Student: Which surface of the target does this binder cover?

Tutor: Mostly loops, on a CoA-binding domain-containing protein from the TACK group. Its partner is a 63-residue minibinder. All the structures and outcomes we discuss are computed, not measured.

Student: Here is the target: MSKHGMNTIDIDKNSDDVIKRIYDFKNIAVVGMSPNEGKPSNYVPKYLIEKGYNVIPVNPIYGEILGKKSYPKVSDIPHQVDILDIFRKSEDVLPVVQDAILKNGIKVIWMQLGIYNMEAKEIAEEKGLSVIYNRCILKEHQRLF

And the starting binder, our first template: QSDTPKEYAKELKERYGSEFSNATEKILKEYAINELGVDPDASEKEIVAALREDIEKNVAENQ

The two are predicted to dock like this:
């Protein structure tokens, strides 16, 4: 399923107007953020920082990435999180979302390029969250702004 | 020189400080298995070797 689905995954059905308004939220937890400058999980959140977003790294082993305190999981973050930007393999997304919905105030689950988990999407939507998937948050920002 | 995840956790904190404040023995073992694909039955030496290769590469590329 997941291996074959990644090459044929559609994008979500959100309109451009909806996606554009998502960028009004400023607090973005980046799950799977990496200190490796060559990876999308580094240069994408770096772009968001440069555009004025409050980026909160989430990584199990790094306590700091790009000068920002990093947390082992989303539920450990003691600050407001609006958007969960996920750089994890599709099969690993569900436990991330299950942990995240324990935290109040999250409005958006964003699964990056090539990432889609149907169960995670369903749980998020049942809680009233918007779900973006198989899109790059950097590329959509460049396209819409 | 570190041959166990416990020793390597200490080495990382001594060399890099707060960048690795989350990297306890337990967390490093879980990372090796879940993120690096190390066999759950691998020796501690094999676990540390995989961790060192990945982490040292990441740190070097940012310097």
């Amino acid at each position: 399923m997941s291996k074959h689905g990644m090459n044929t995954i559609d994008i979500d059905k959100n309109s451009d107007d909806v996606i554009k308004r998502i960028y009004d939220f400023k607090n973005i937890a980046v799950v799977g953020m990496s200190p490796n400058e060559g990876k999308p999980s580094n240069y994408v959140p770096k772009y968001l920082i440069e555009k004025g977003y409050n980026v909160i790294p989430v990584n199990p082993i790094y306590g700091e990435i790009l000068g920002k305190k990093s947390y082992p999981k989303v539920s450990d973050i003691p600050h407001q999180v609006d958007i969960l930007d996920i750089f994890r393999k599709s099969e690993d997304v569900l436990p991330v979302v299950q942990d995240a919905i324990l935290k109040n105030g999250i409005k958006v689950i964003w699964m990056q390029l090539g990432i889609y988990n149907m169960e995670a999407k369903e749980i998020a939507e049942e809680k009233g969250l918007s779900v973006i998937y198989n899109r790059c948050i950097l590329k959509e920002h460049q396209r819409l702004f | 020189q570190s041959d166990t995840p416990k020793e390597y956790a200490k080495e990382l904190k001594e060399r890099y400080g707060s960048e690795f404040s989350n990297a306890t023995e337990k967390i490093l073992k879980e990372y090796a298995i879940n993120e690096l694909g190390v066999d759950p039955d691998a020796s501690e030496k094999e676990i540390v070797a995989a961790l060192r290769e990945d982490i040292e590469k990441n740190v070097a590329e940012n310097q």

Does it bind better with S21K+E35Y?

Tutor: No, the prediction is about the same, so the template stays. Lys21 rests against target Gly63, which serine only grazes. Tyr35 trades glutamate's salt bridge to target Arg88 for packing on that arginine and Pro60, while binder Asp54 gains a salt bridge to target Lys39. These changes may cancel.

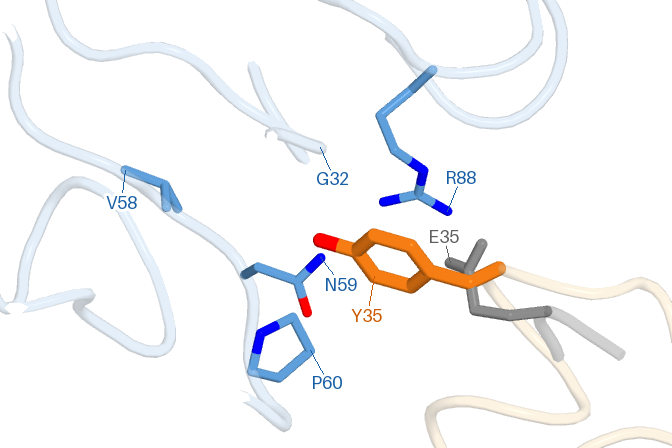
E35Y, with the old side chain gray, the new one orange, and target residues including Pro60 and Arg88 blue. The close-ups each come from a single predicted structure, whose polar contacts are dashed; the text follows the consensus of the predictions, so the two can differ.

Student: Is the interaction likely to be reinforced by E61S+N62L?

Tutor: Yes, it is predicted to be, and this mutant becomes the template. In helix 3, Glu61's hydrogen bond to target Asn36 gives way to one from Ser61 to the target's Pro35 backbone, plus packing on Glu37. Leu62 loses asparagine's bond to the target's Glu37 backbone, and binder Asn58 gains packing on target Asn36. Neither mutation can be credited alone.

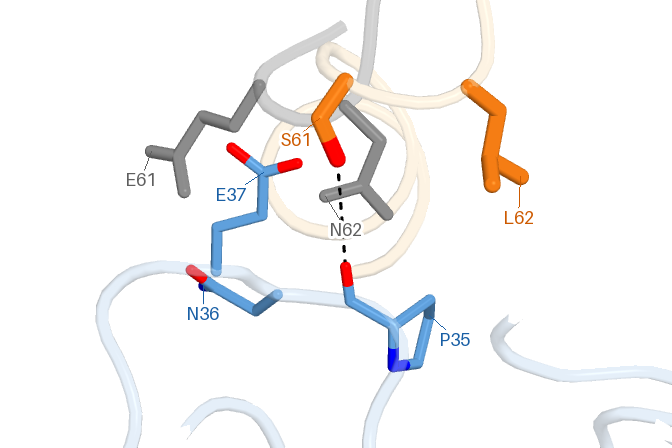
E61S+N62L beside target Pro35, Asn36 and Glu37.

Student: Does I27S push affinity up or down?

Tutor: Up, by a large predicted margin, making this the new template. Ile27, in helix 2, lies against target Pro60 and Ile61. Serine still touches Pro60 and also hydrogen-bonds to its backbone, while binder Ala23 gains a backbone bond with target Ile61. A small polar residue probably lets the chains settle closer.

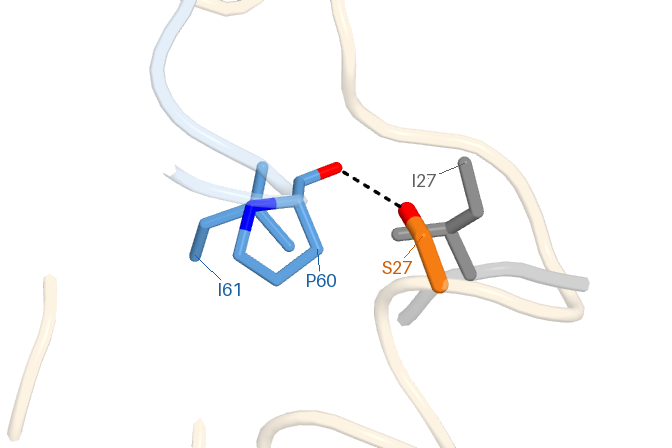
I27S beside target Pro60 and Ile61.

Student: Does the binder do better with A23D+N58R?

Tutor: No, it is predicted to do far worse. In the template, Ala23 sits against target Ile61, and Asn58 hydrogen-bonds to target Asn36 and Tyr62. Larger, charged residues may fit poorly, but the mutant cannot be placed reliably, so that remains a guess.

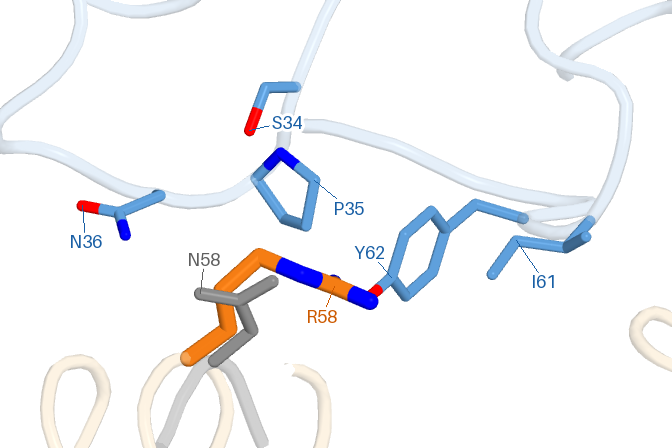
N58R, overlaid on the template's pose, near target Pro35, Asn36 and Tyr62.

Student: Is L28F likely to strengthen the interaction?

Tutor: No, it is expected to weaken it. Both side chains reach target Ile61 from helix 2, though binder Asn58 loses its packing on target Asn36. The contacts offer little explanation beyond that.

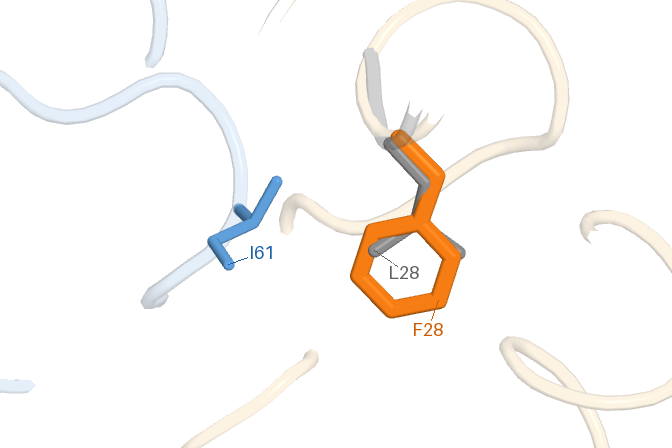
L28F beside target Ile61.

Student: I'd welcome your opinion on which way N22S moves affinity.

Tutor: Far down, in the model. Asn22, in a binder loop, hydrogen-bonds to the target backbone at Asn59, Tyr62 and Ser70, and nestles against Ile61, Tyr62 and Pro72. Serine retains only the Ile61 contact, and binder Ala23 loses its packing too. Serine seems too short to span this site.

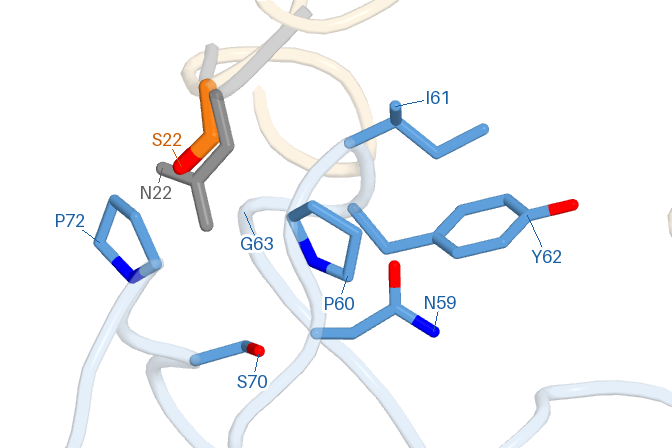
N22S among target Asn59, Ile61, Tyr62, Ser70 and Pro72.

Student: Is binding better with Y31F+L62Y?

Tutor: No, it is computed to be about the same, so neither is kept. Phe31 meets target Ile61 as tyrosine does, suggesting the hydroxyl is dispensable. The template's Leu62 lies against target Pro35 and Tyr62, whereas its replacement only brushes Pro35. Binder Asn58 also loses its bond to target Asn36.

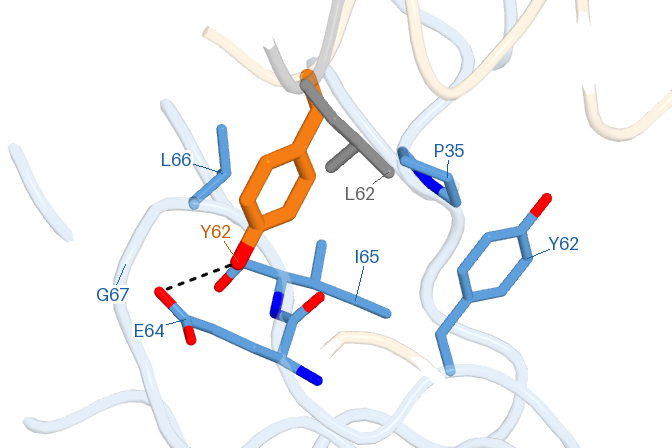
Binder L62Y near target Pro35, Tyr62 and Glu64.

Student: Would N58R alone reinforce the interaction?

Tutor: No, it is predicted to undermine it. From helix 3, arginine still touches target Pro35 but loses asparagine's hydrogen bonds to target Asn36 and Tyr62. Binder Leu62 also comes off Pro35. The short amide probably places its polar atoms where the long arginine cannot.

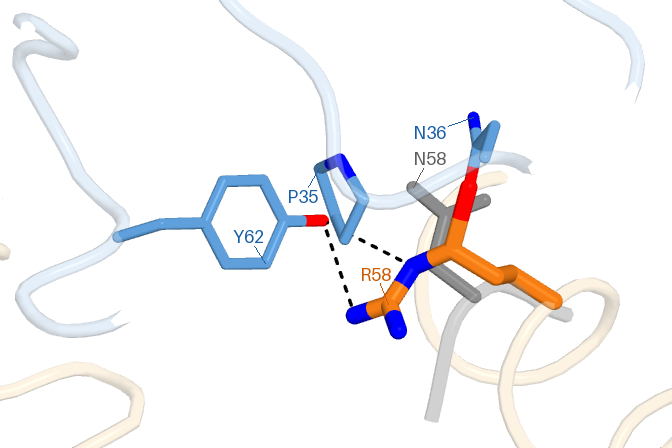
N58R beside target Pro35, Asn36 and Tyr62.

Student: Does N22Q+E35T send affinity up or down?

Tutor: Sharply down, by prediction. Gln22 keeps the bonds to target Asn59 and Tyr62 but misses Ser70, and binder Ala23 and Ser27 lose their bonds to the target backbone. Binder position 35 makes no lasting contact either way. Glutamine's extra carbon may displace the loop, although the mutations aren't tested separately.

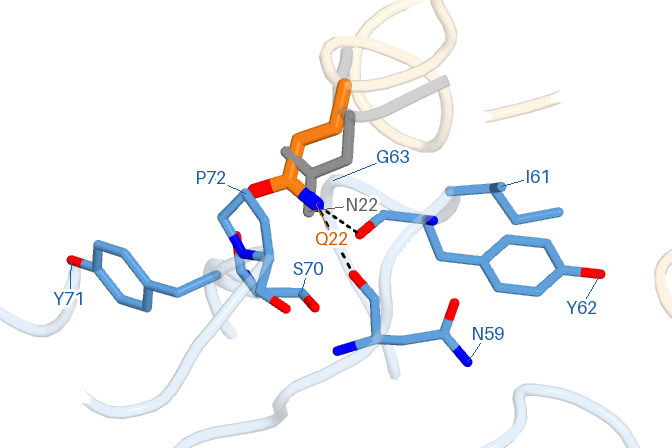
N22Q among target Asn59, Tyr62, Ser70, Tyr71 and Pro72.

Student: Does the binder hold the target better with N22L?

Tutor: No, modelled binding is worse. Leucine packs widely, on target Pro60 through Gly63, Tyr71 and Pro72, but its side chain cannot hydrogen-bond. Binder Ser27 also loses its bond to Pro60, and binder Ala23 its packing. The penalty is milder than serine's, so filling the space may partly compensate.

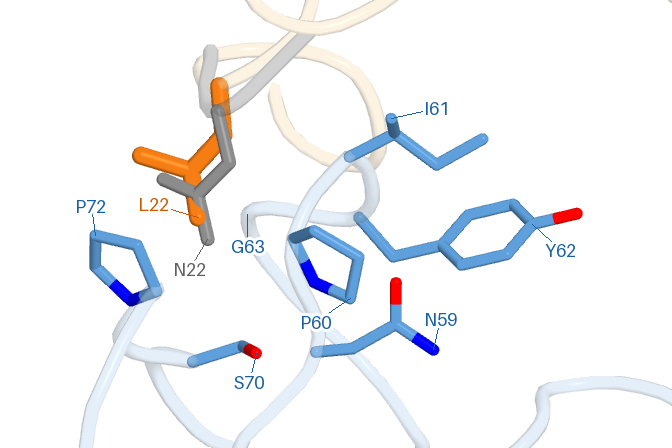
N22L among target Pro60, Ile61, Tyr62 and Pro72.

Student: Is Y31R likely to reinforce the interaction?

Tutor: No, the model has it weakened. Arg31 keeps tyrosine's contact with target Ile61 but brings positive charge near target Lys39. Despite some gains elsewhere, binder Ile55 and Asn58 lose packing. Repulsion is a plausible cause, consistent with neutral phenylalanine appearing tolerated.

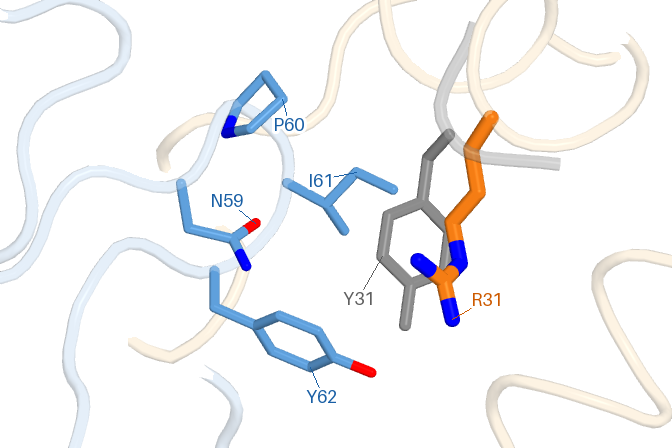
Y31R beside target Pro60 and Ile61.

Student: What is your view of A23L+S27D, up or down?

Tutor: Predicted affinity falls steeply, and no dependable bound structure emerges. The template's Ala23 and Ser27 hydrogen-bond to the target backbone at Ile61 and Pro60. Such close quarters may leave no room for leucine's bulk or aspartate's charge, and either could be responsible.

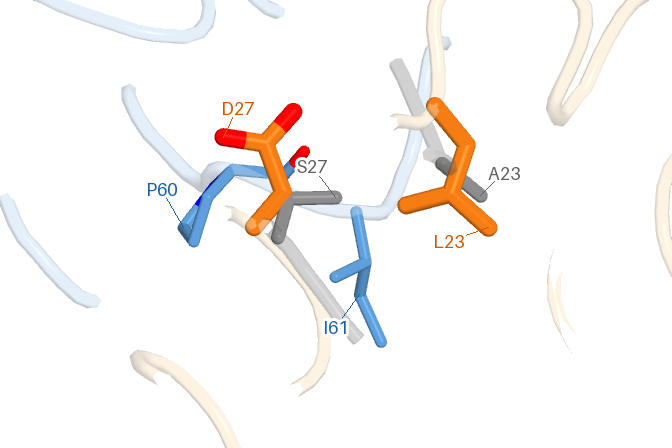
A23L+S27D beside target Pro60 and Ile61.

Student: Does N22D+S27V improve binding?

Tutor: No, the prediction is far worse, with the binder's placement uncertain. Aspartate lacks the amide hydrogens that Asn22 can donate to the target backbone, and valine lacks Ser27's hydroxyl. Losing those donors could explain it, but that is inference from chemistry.

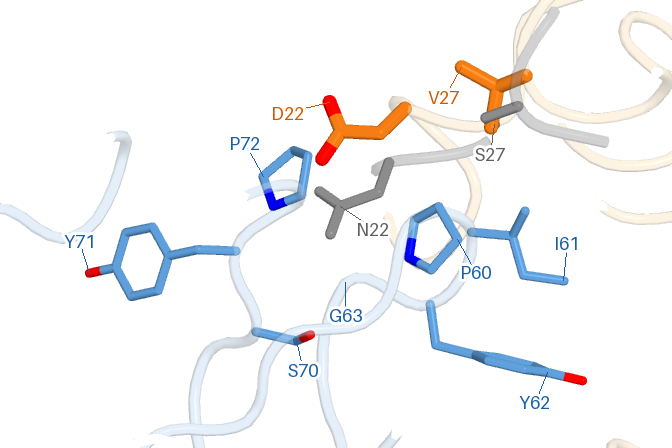
N22D+S27V near target Pro60, Ile61, Tyr62 and Ser70.

Student: Is the interaction likely to be strengthened by E19F+K57E?

Tutor: Yes, that is the prediction, and this mutant becomes the template. In the binder loop, Phe19 preserves glutamate's backbone bond with target Gly63 and adds packing on target Pro35, Tyr62 and Glu64. Binder position 57 only skims target Asn36 before and after, while binder Asn34 gains a backbone bond to target Lys89. An aromatic ring suits proline and tyrosine neighbors, but the charge reversal at 57 may also contribute.

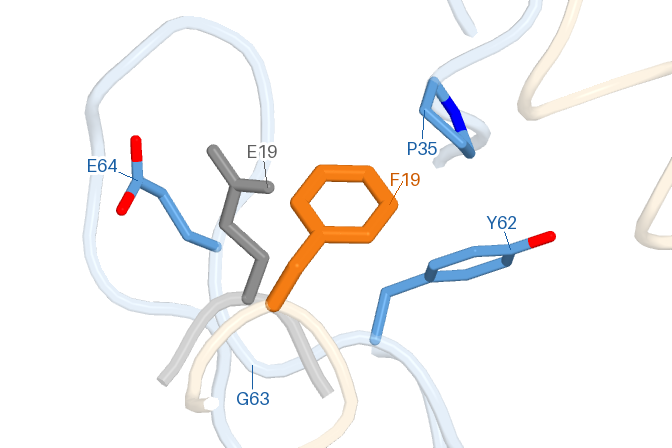
E19F beside target Pro35, Tyr62, Gly63 and Glu64.

Student: Which way does F19I+N58Y push affinity?

Tutor: A long way down, as computed, leaving no trustworthy pose to inspect. The mutant removes both Phe19's ring and Asn58's amide, which each contact target Tyr62. Disturbing that shared patch may be the cause.

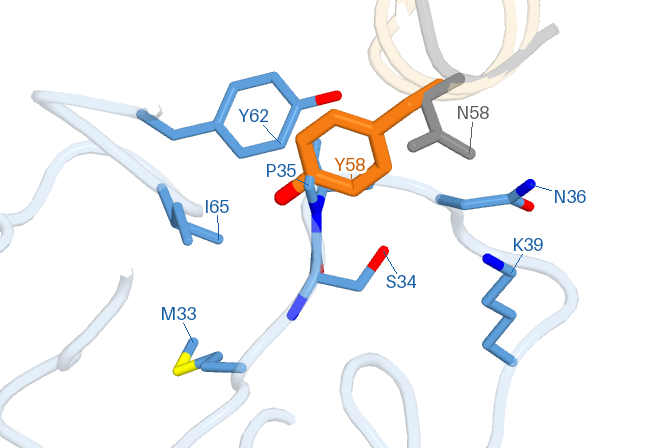
N58Y, overlaid on the template's pose, near target Pro35, Asn36 and Tyr62.

Student: Does it bind better with F20L+N22S?

Tutor: No, it is predicted to bind far worse. Leu20 keeps phenylalanine's contacts with target Ile61 and Tyr62. Ser22 makes a backbone bond with target Ile61 but forfeits asparagine's hydrogen bonds, while binder Ala23 loses its packing and binder Asn34 its bond. N22S alone is similarly costly in the previous template, so it may account for this.

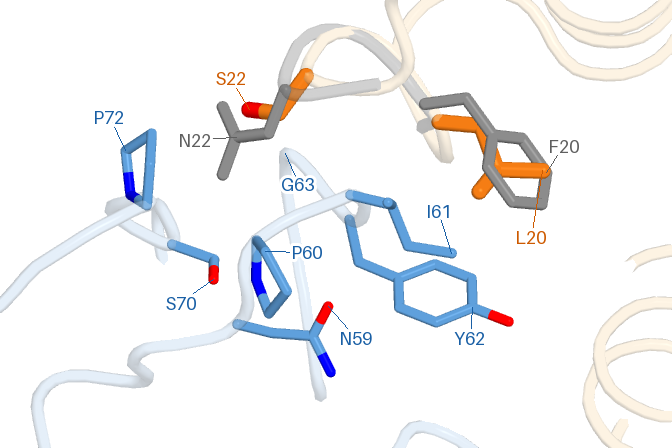
F20L+N22S among target Asn59, Ile61, Tyr62 and Ser70.

Student: Which design ranks best overall?

Tutor: The one carrying E19F+I27S+K57E+E61S+N62L. It is predicted to bind far better than the start, with a confidently modelled interface. Its sequence is: QSDTPKEYAKELKERYGSFFSNATEKSLKEYAINELGVDPDASEKEIVAALREDIEENVASLQ

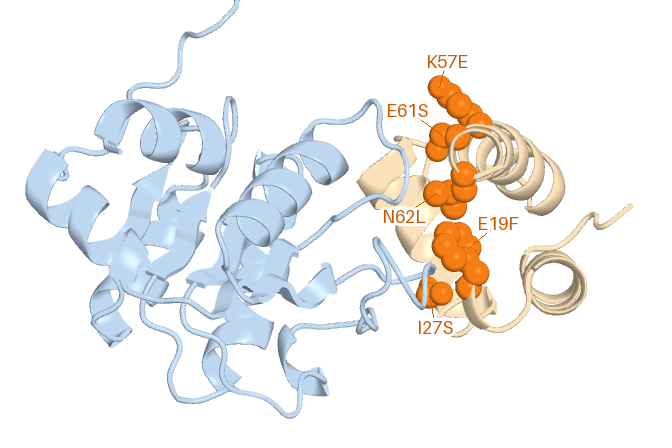
The final complex, with the target pale blue, the binder pale orange, and side chains that differ from the start as orange spheres.

Student: So what does this target want from a binder?

Tutor: The predictions favor short polar side chains that hydrogen-bond to its loops. On the binder, that means Asn22 for the target backbone at Asn59, Tyr62 and Ser70, Ser27 for the backbone at Pro60, and Asn58 for target Asn36 and Tyr62. A small Ala23 appears to suit the close approach to target Ile61.

Around those bonds they favor hydrophobic packing. Binder Phe20, Leu28, Tyr31 and Ile55 surround target Ile61, while binder Phe19 and Leu62, each introduced alongside another mutation, cover target Pro35.

They argue against replacing binder Asn22 or Asn58, against phenylalanine at 28 or arginine at 31, and, less certainly, against bulk or charge at 23 and 27. Above all, they disfavor trading hydrogen bonds to the target backbone for extra hydrophobic contact.